Shaping a minibinder against flavodoxin

The starting design is a 92-residue minibinder with four helices, set against the surface loops of a flavodoxin from Clostridiaceae. All structures and changes in binding described here come from computation, and none has been measured in the laboratory.

Target sequence: MKSIVIYESVHHGNTEKVAKAMVEELNAECIRAQDLNLEKLKDYDLIGFGSGIFYNKFHKNILKLVGNIGKVNGKKAVVFSTSGQGRESSNKSLRKQLEEKGFKVIGSFACKGFDTFGPLKLLGGIGKGRPDQKDIEEAKKFVLGLEKNL

Starting design: QPIFSEAAFSPEELALARREVGDMDAFREILRVMNENQDELARAYRRYRGSDDPADQAALNAILERLRARARARGISQEDIEDFFMFMFQDM

Modelled complex:
Amino acid sequence: MKSIVIYESVHHGNTEKVAKAMVEELNAECIRAQDLNLEKLKDYDLIGFGSGIFYNKFHKNILKLVGNIGKVNGKKAVVFSTSGQGRESSNKSLRKQLEEKGFKVIGSFACKGFDTFGPLKLLGGIGKGRPDQKDIEEAKKFVLGLEKNL
Amino acid sequence: QPIFSEAAFSPEELALARREVGDMDAFREILRVMNENQDELARAYRRYRGSDDPADQAALNAILERLRARARARGISQEDIEDFFMFMFQDM
Repeated sequence: MKSIVIYESVHHGNTEKVAKAMVEELNAECIRAQDLNLEKLKDYDLIGFGSGIFYNKFHKNILKLVGNIGKVNGKKAVVFSTSGQGRESSNKSLRKQLEEKGFKVIGSFACKGFDTFGPLKLLGGIGKGRPDQKDIEEAKKFVLGLEKNL
Repeated sequence: QPIFSEAAFSPEELALARREVGDMDAFREILRVMNENQDELARAYRRYRGSDDPADQAALNAILERLRARARARGISQEDIEDFFMFMFQDM
């Protein structure tokens, strides 16, 4: 099983932390969406797609990448995200887009992740420190659970 | 005492903003728009950060929608507005 995790993360790396936890458990390759050569996707059996969420949208680099993927025939995918609420429902639109491309989306994961940037650092609130170690362990459990569908 | 000023960004953060948003005049003008509602925005953001309640996210999103509309009224392009808000509020 050859796997790659494709992510996009800007500066504090909340989604990168989750991606790297998944990469470790899957023994996968890891790359940012902006650096990916789309022709290489055919070399992988499982592809992970992840980023932060704003207005229920993944990062534009993930959306552009997926939009540029040609039709596939049942290639396996997972989607993952970090957001302030950490809701799995935020993944639904990308999951549907991948399915329309012919992917078999075998899993979906979400957890909380706050990114403090510029003046938002001055507005810190309760709940910072996410993703925490428990979130990382849940991401690892998620990918370990995928074995039944591989 | 504007909350949303360039002085609140590190040089590294400003360099990243320049790459992600591109138009630093648009960037500065959107910061000014945010400051016009800075107290309301600050309160909603703090509540959102400390809450699992979807209503708090919806309240913050409603404020952000008004700020995006105001930025459009200032003649800022839809692309620059989208890039700014994705940059500032990603992982939200």

The binder's opening residues and first two helices gather around the target loop from Phe117 to Leu123. Its third helix rests on target Tyr55, and its fourth meets target Val10, Phe54 and Leu120. The tail beyond makes backbone hydrogen bonds with target Ile53 and Gly84.

The first step changes the binder's Glu13 to Trp, Gln57 to Asp and Leu64 to Tyr. Glu13 touches target Phe117, hydrogen-bonds to Gly118 and pairs with Lys121; Gln57 bonds to target Arg87, and Leu64 leans on target Tyr55. Carrying these changes, the binder is predicted to attach less firmly. No reliable pose emerges, so the loss of those polar contacts is only a possible cause.

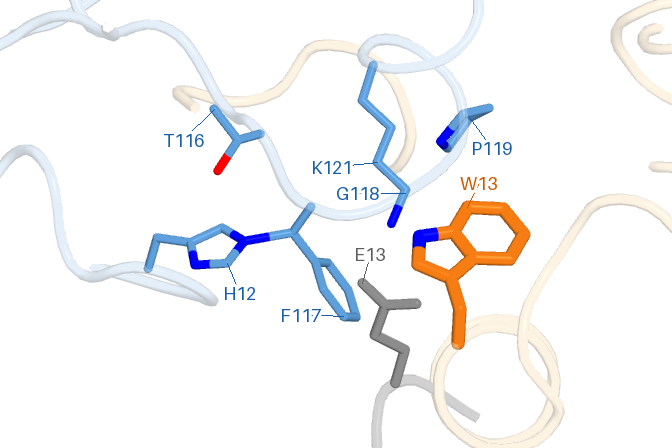
Glu13 to Trp, with the old side chain in gray, the new one in orange, and target residues including Phe117, Gly118 and Lys121 in blue. Each close-up shows one of several predicted models, with close polar atoms joined by dashes; the description keeps to bonds found in a majority of the models.

The next step makes Phe85 to Leu, Met88 to Ala and Asp91 to Pro. Phe85 contacts target Phe54, Met88 covers target Pro119 and Leu120, and Asp91 bonds through its backbone to target Ile53 and Gly84. The computed verdict is strongly destabilizing for binding. The variant cannot be placed with confidence, but it trims two hydrophobic side chains, and proline cannot donate a backbone hydrogen bond.

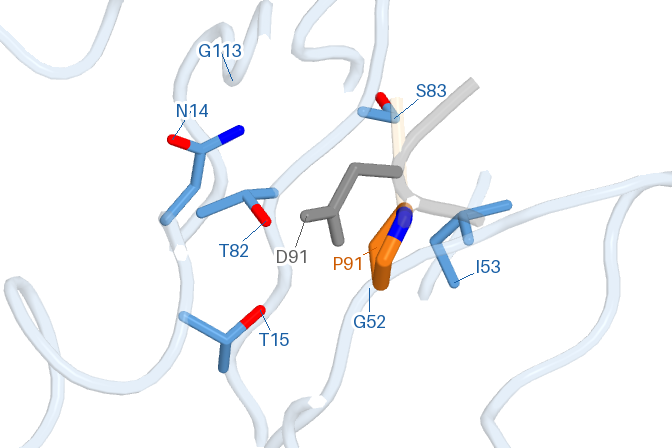
Asp91 to Pro, with target Gly52, Ile53, Thr82 and Ser83.

The third step combines Tyr48 to Thr, Glu65 to Phe and Asp91 to Leu. Tyr48 grazes target Gly84, Gln85 and Phe114, Glu65 brushes target Tyr55, and Asp91 lies against the like-charged target Asp115. In short, worse binding is expected. The pose is uncertain, leaving no basis for blaming any one change.

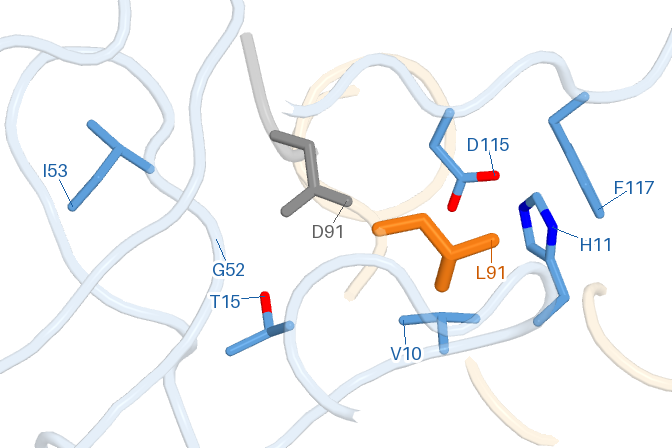
Asp91 to Leu, laid onto the earlier design's pose, with target Ile53, Asp115 and Phe117.

The fourth step tries Ala8 to Ser, Phe89 to Ile and Gln90 to Arg. The original residues touch target Pro119, Leu120 and Val10 respectively, and Gln90 also hydrogen-bonds to target Asp115. This binder is predicted to hold less firmly than the starting design, which remains the best so far. There is no dependable pose to explain why.

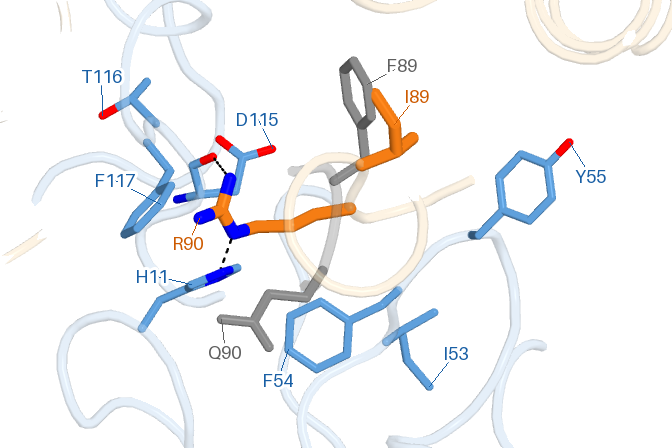
Gln90 to Arg and Phe89 to Ile, with target His11, Phe54 and Asp115.

The fifth step changes only Arg49 to Asn, at a loop position resting on target Phe114. The change is computed to stabilize binding and is carried forward. Asn49 keeps that contact and hydrogen-bonds to the target backbone at Gly124, Ile126 and Gly127. Nearby, binder Gly50, Asp53 and Pro54 engage target Gly84, Gln85 and Arg87, although a few contacts elsewhere lapse. The shorter, neutral side chain probably lets the loop settle closer to the target.

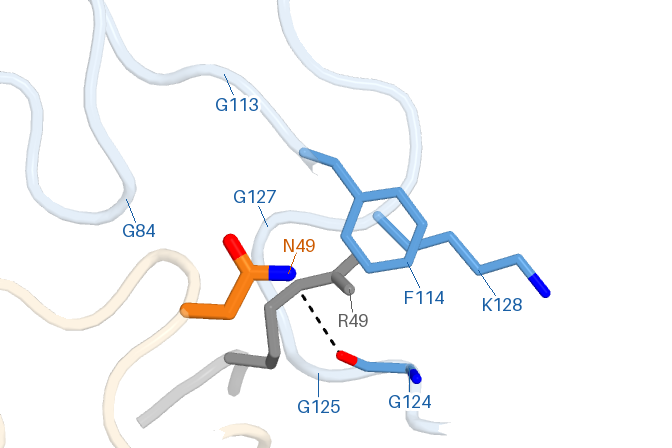
Arg49 to Asn, with target Phe114, Gly124 and Gly127.

The sixth step makes Gly50 to Gln, where the glycine backbone bonds to that of target Gly84. The prediction is for worse binding than in the best design so far. Gln50 merely skims target Ile126, and both it and binder Tyr48 lose hold of target Gly84. Glycine may permit a backbone shape or close approach that glutamine does not.

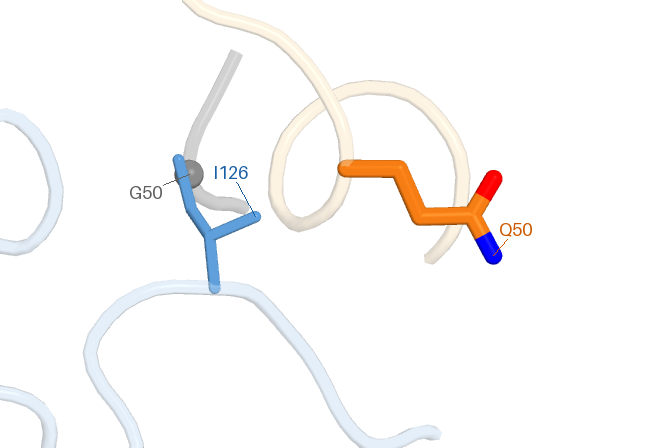
Gly50 to Gln beside target Ile126, with the old binder laid onto the new pose.

The seventh step brings Glu65 to Asp, Met86 to Glu and Met92 to Asp. Glu65 by now hydrogen-bonds to target Tyr55, Met86 lies on target Phe54, and Met92 makes only glancing contacts, including target His11 to Gly13. With all three, the binder is predicted to attach more firmly, and it becomes the best design so far.

Asp65 stays on target Tyr55, Glu86 adds a salt bridge with target Lys60, and Asp92 hydrogen-bonds to target Ser9, Thr15 and the backbone between them. Backbone amides and hydroxyl groups make a natural cradle for a carboxylate. Either new acid could account for the gain, since neither is tested alone.

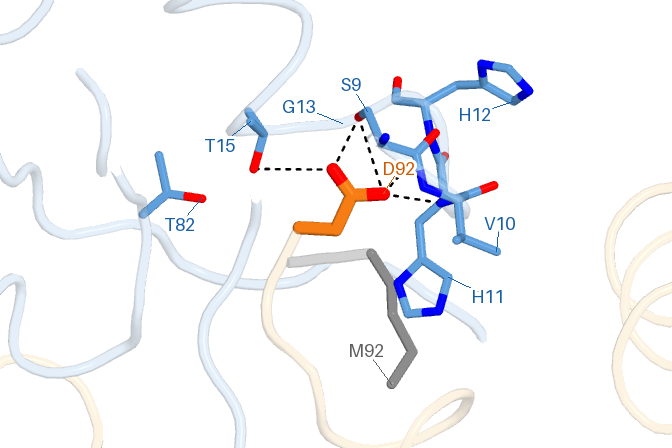
Met92 to Asp, with target Ser9, Val10, His11, His12 and Thr15.

The eighth step changes Ser51 to Ile, Phe87 to Met and Gln90 to Met. The Ser51 backbone bonds to target Gln85, Phe87 spans target Val10 and Phe117, and Gln90 now sits against target Gly52, Ile53 and His59. The modelled effect on binding is strongly destabilizing. Ile51 and Met90 each extend their contacts, but Met87 no longer reaches target Val10, and binder Tyr48 leaves target Gly84 and Gln85. These losses may outweigh the added packing.

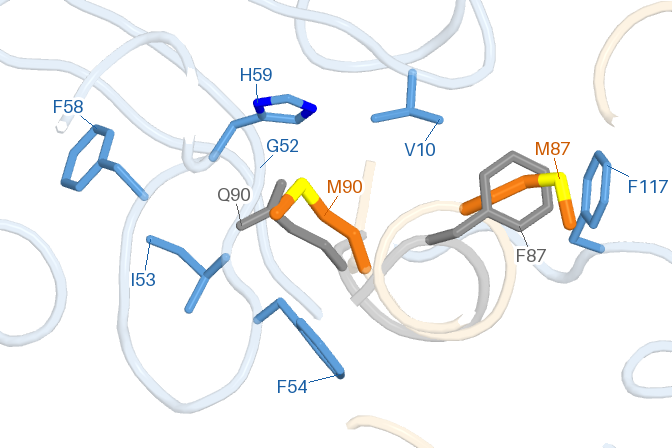
Gln90 to Met and Phe87 to Met, with target Val10, Phe54, His59 and Phe117.

The ninth step, Gln90 to Ala, alters only the residue against target Gly52, Ile53 and His59. Much worse binding is expected. Alanine scarcely reaches the target, and the salt bridge from binder Glu86 to target Lys60 disappears. Filling this space seems to help seat the end of the fourth helix.

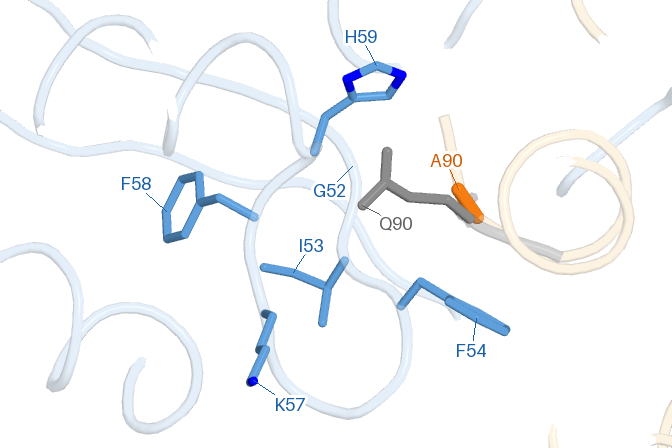
Gln90 to Ala, with target Gly52, Ile53, Phe54 and His59.

The tenth step pairs Pro54 to Gln with Phe89 to Val. Pro54 touches target Arg87, while Phe89 touches target Phe54 and Leu120. So changed, the binder is predicted to attach far less firmly. Its placement is unresolved; losing either the rigid proline or the aromatic ring could be responsible.

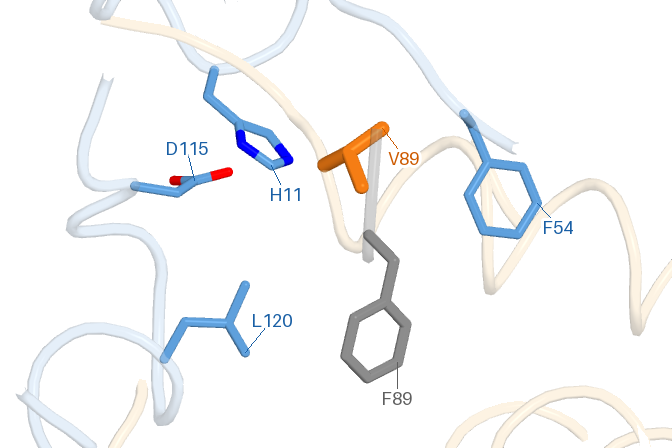
Phe89 to Val, laid onto the earlier design's pose, with target Phe54 and Leu120.

The eleventh step makes Asn49 to Glu, Asp53 to Glu and Glu86 to Arg. Asn49 bonds to target Gly124, Ile126 and Gly127, Asp53 to target Gln85, and Glu86 to target Lys60. The computed verdict is a large destabilization of binding. Glu53 keeps its backbone bond, but Glu49 trades the asparagine's bonds for one to target Gly125, and Arg86 puts positive charge beside target Lys60. Repulsion and a disturbed loop plausibly both contribute.

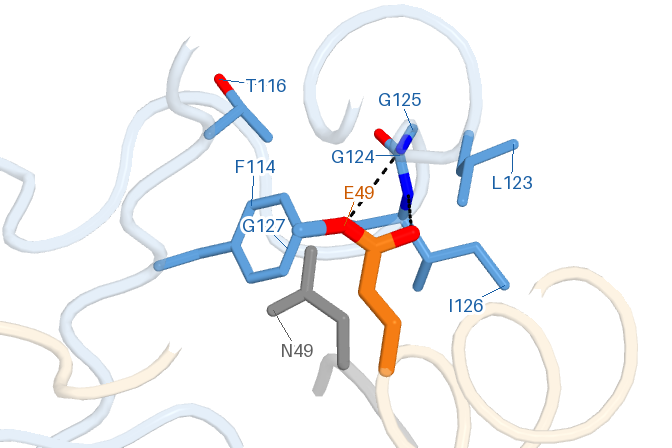
Asn49 to Glu, with target Phe114 and Gly124 through Gly127.

The twelfth step changes Phe85 to Asp and Phe87 to Leu. The first ring meets target Phe54, the second target Val10 and Phe117. The forecast is much worse binding. The binder shifts, Asp85 finds no lasting partner, and Leu87 retains target Phe117 but misses Val10. These hydrophobic surfaces appear to prefer large aromatic partners.

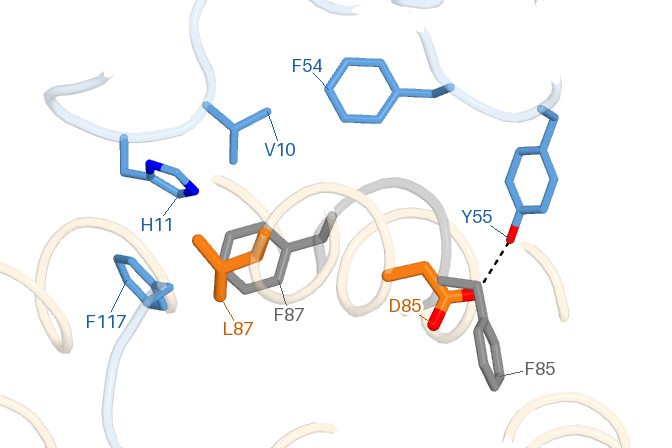
Phe87 to Leu and Phe85 to Asp, with target Val10, Phe54 and Phe117.

The thirteenth step combines Met88 to Ala, Gln90 to Leu and Asp91 to Glu. Met88 contacts target Pro119, Gln90 target Gly52, Ile53 and His59, and Asp91 target Ser83. The resulting binder is expected to hold far less firmly. Leu90 and Glu91 both find contacts, but Leu90 gives up target His59, Ala88 leaves target Pro119, and binder Tyr48 parts from target Gly84. Any of these losses might matter.

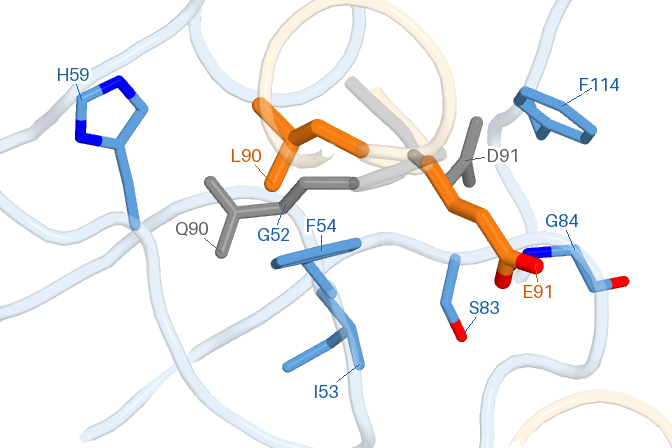
Gln90 to Leu and Asp91 to Glu, with target Ile53, His59, Ser83 and Gly84.

The fourteenth step joins Pro54 to Gln with Phe89 to Trp, revisiting the proline on target Arg87 and the ring on target Phe54 and Leu120. The pair is computed to be strongly destabilizing for binding. The pose moves, Gln54 makes no stable contact, and Trp89 keeps only target Leu120. Because both changes at this aromatic position since the seventh step accompany Pro54 to Gln, their own cost is unknown.

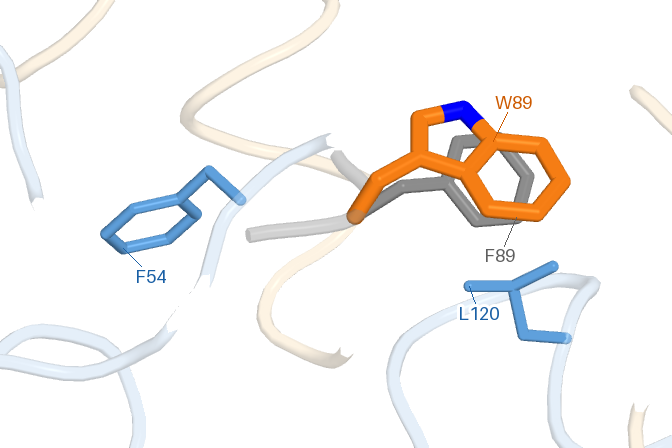
Phe89 to Trp, with target Phe54 and Leu120.

The fifteenth step, still building on the seventh, makes Asp52 to Asn and Gln90 to Thr. Asp52 forms a salt bridge with target Lys112, and Gln90 lies against target Gly52, Ile53 and His59. Better binding is predicted, and both changes are kept. Asn52 hydrogen-bonds to target Lys112, Thr90 touches target Val10, Gly52 and His59, and binder Ser51 gains a bond to target Gln85. Threonine may fill the space while staying polar, though Asn52 could equally supply the gain.

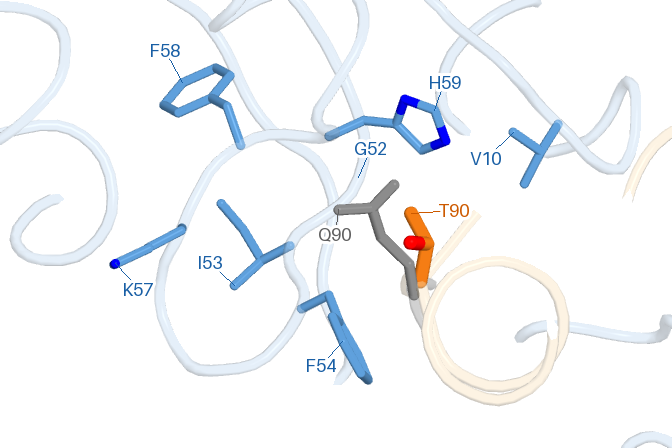
Gln90 to Thr, with target Val10, Gly52, Ile53 and His59.

The best design overall carries Arg49 to Asn, Asp52 to Asn, Glu65 to Asp, Met86 to Glu, Gln90 to Thr and Met92 to Asp. It is predicted to bind far better than the start, and its interface is modelled with confidence.

Final design: QPIFSEAAFSPEELALARREVGDMDAFREILRVMNENQDELARAYRRYNGSNDPADQAALNAILDRLRARARARGISQEDIEDFFEFMFTDD

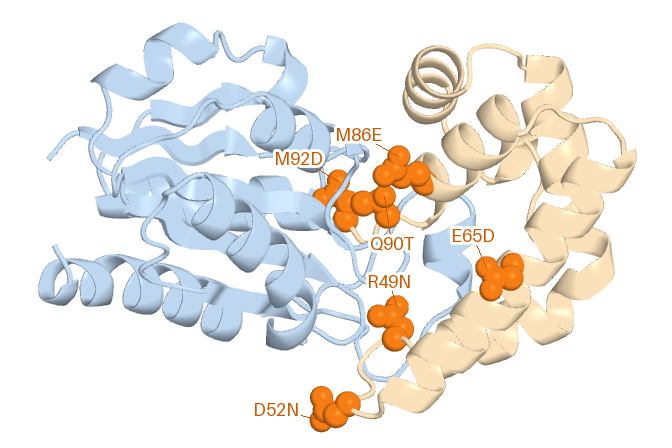
The whole final complex, with the target in pale blue, the binder in pale orange and the side chains that differ from the start as orange spheres.

The predictions favor a binder that hydrogen-bonds to this target's loop backbones while covering its hydrophobic side chains. The clearest evidence, from single changes, supports a short amide at binder position 49, glycine at 50, and more than alanine at 90, where neutral, polar glutamine or threonine fares best. Grouped changes support acids at 86, facing target Lys60, and at 92, within the target segment from Ser9 to Thr15. Less directly, they favor keeping binder Pro54, Met88, Asp91 and the phenylalanines at 85, 87 and 89, whose rings cover target Val10, Phe54 and Phe117. They argue against shrinking those rings, placing positive charge near target Lys60, or pulling binder Tyr48 and Gly50 away from target Gly84.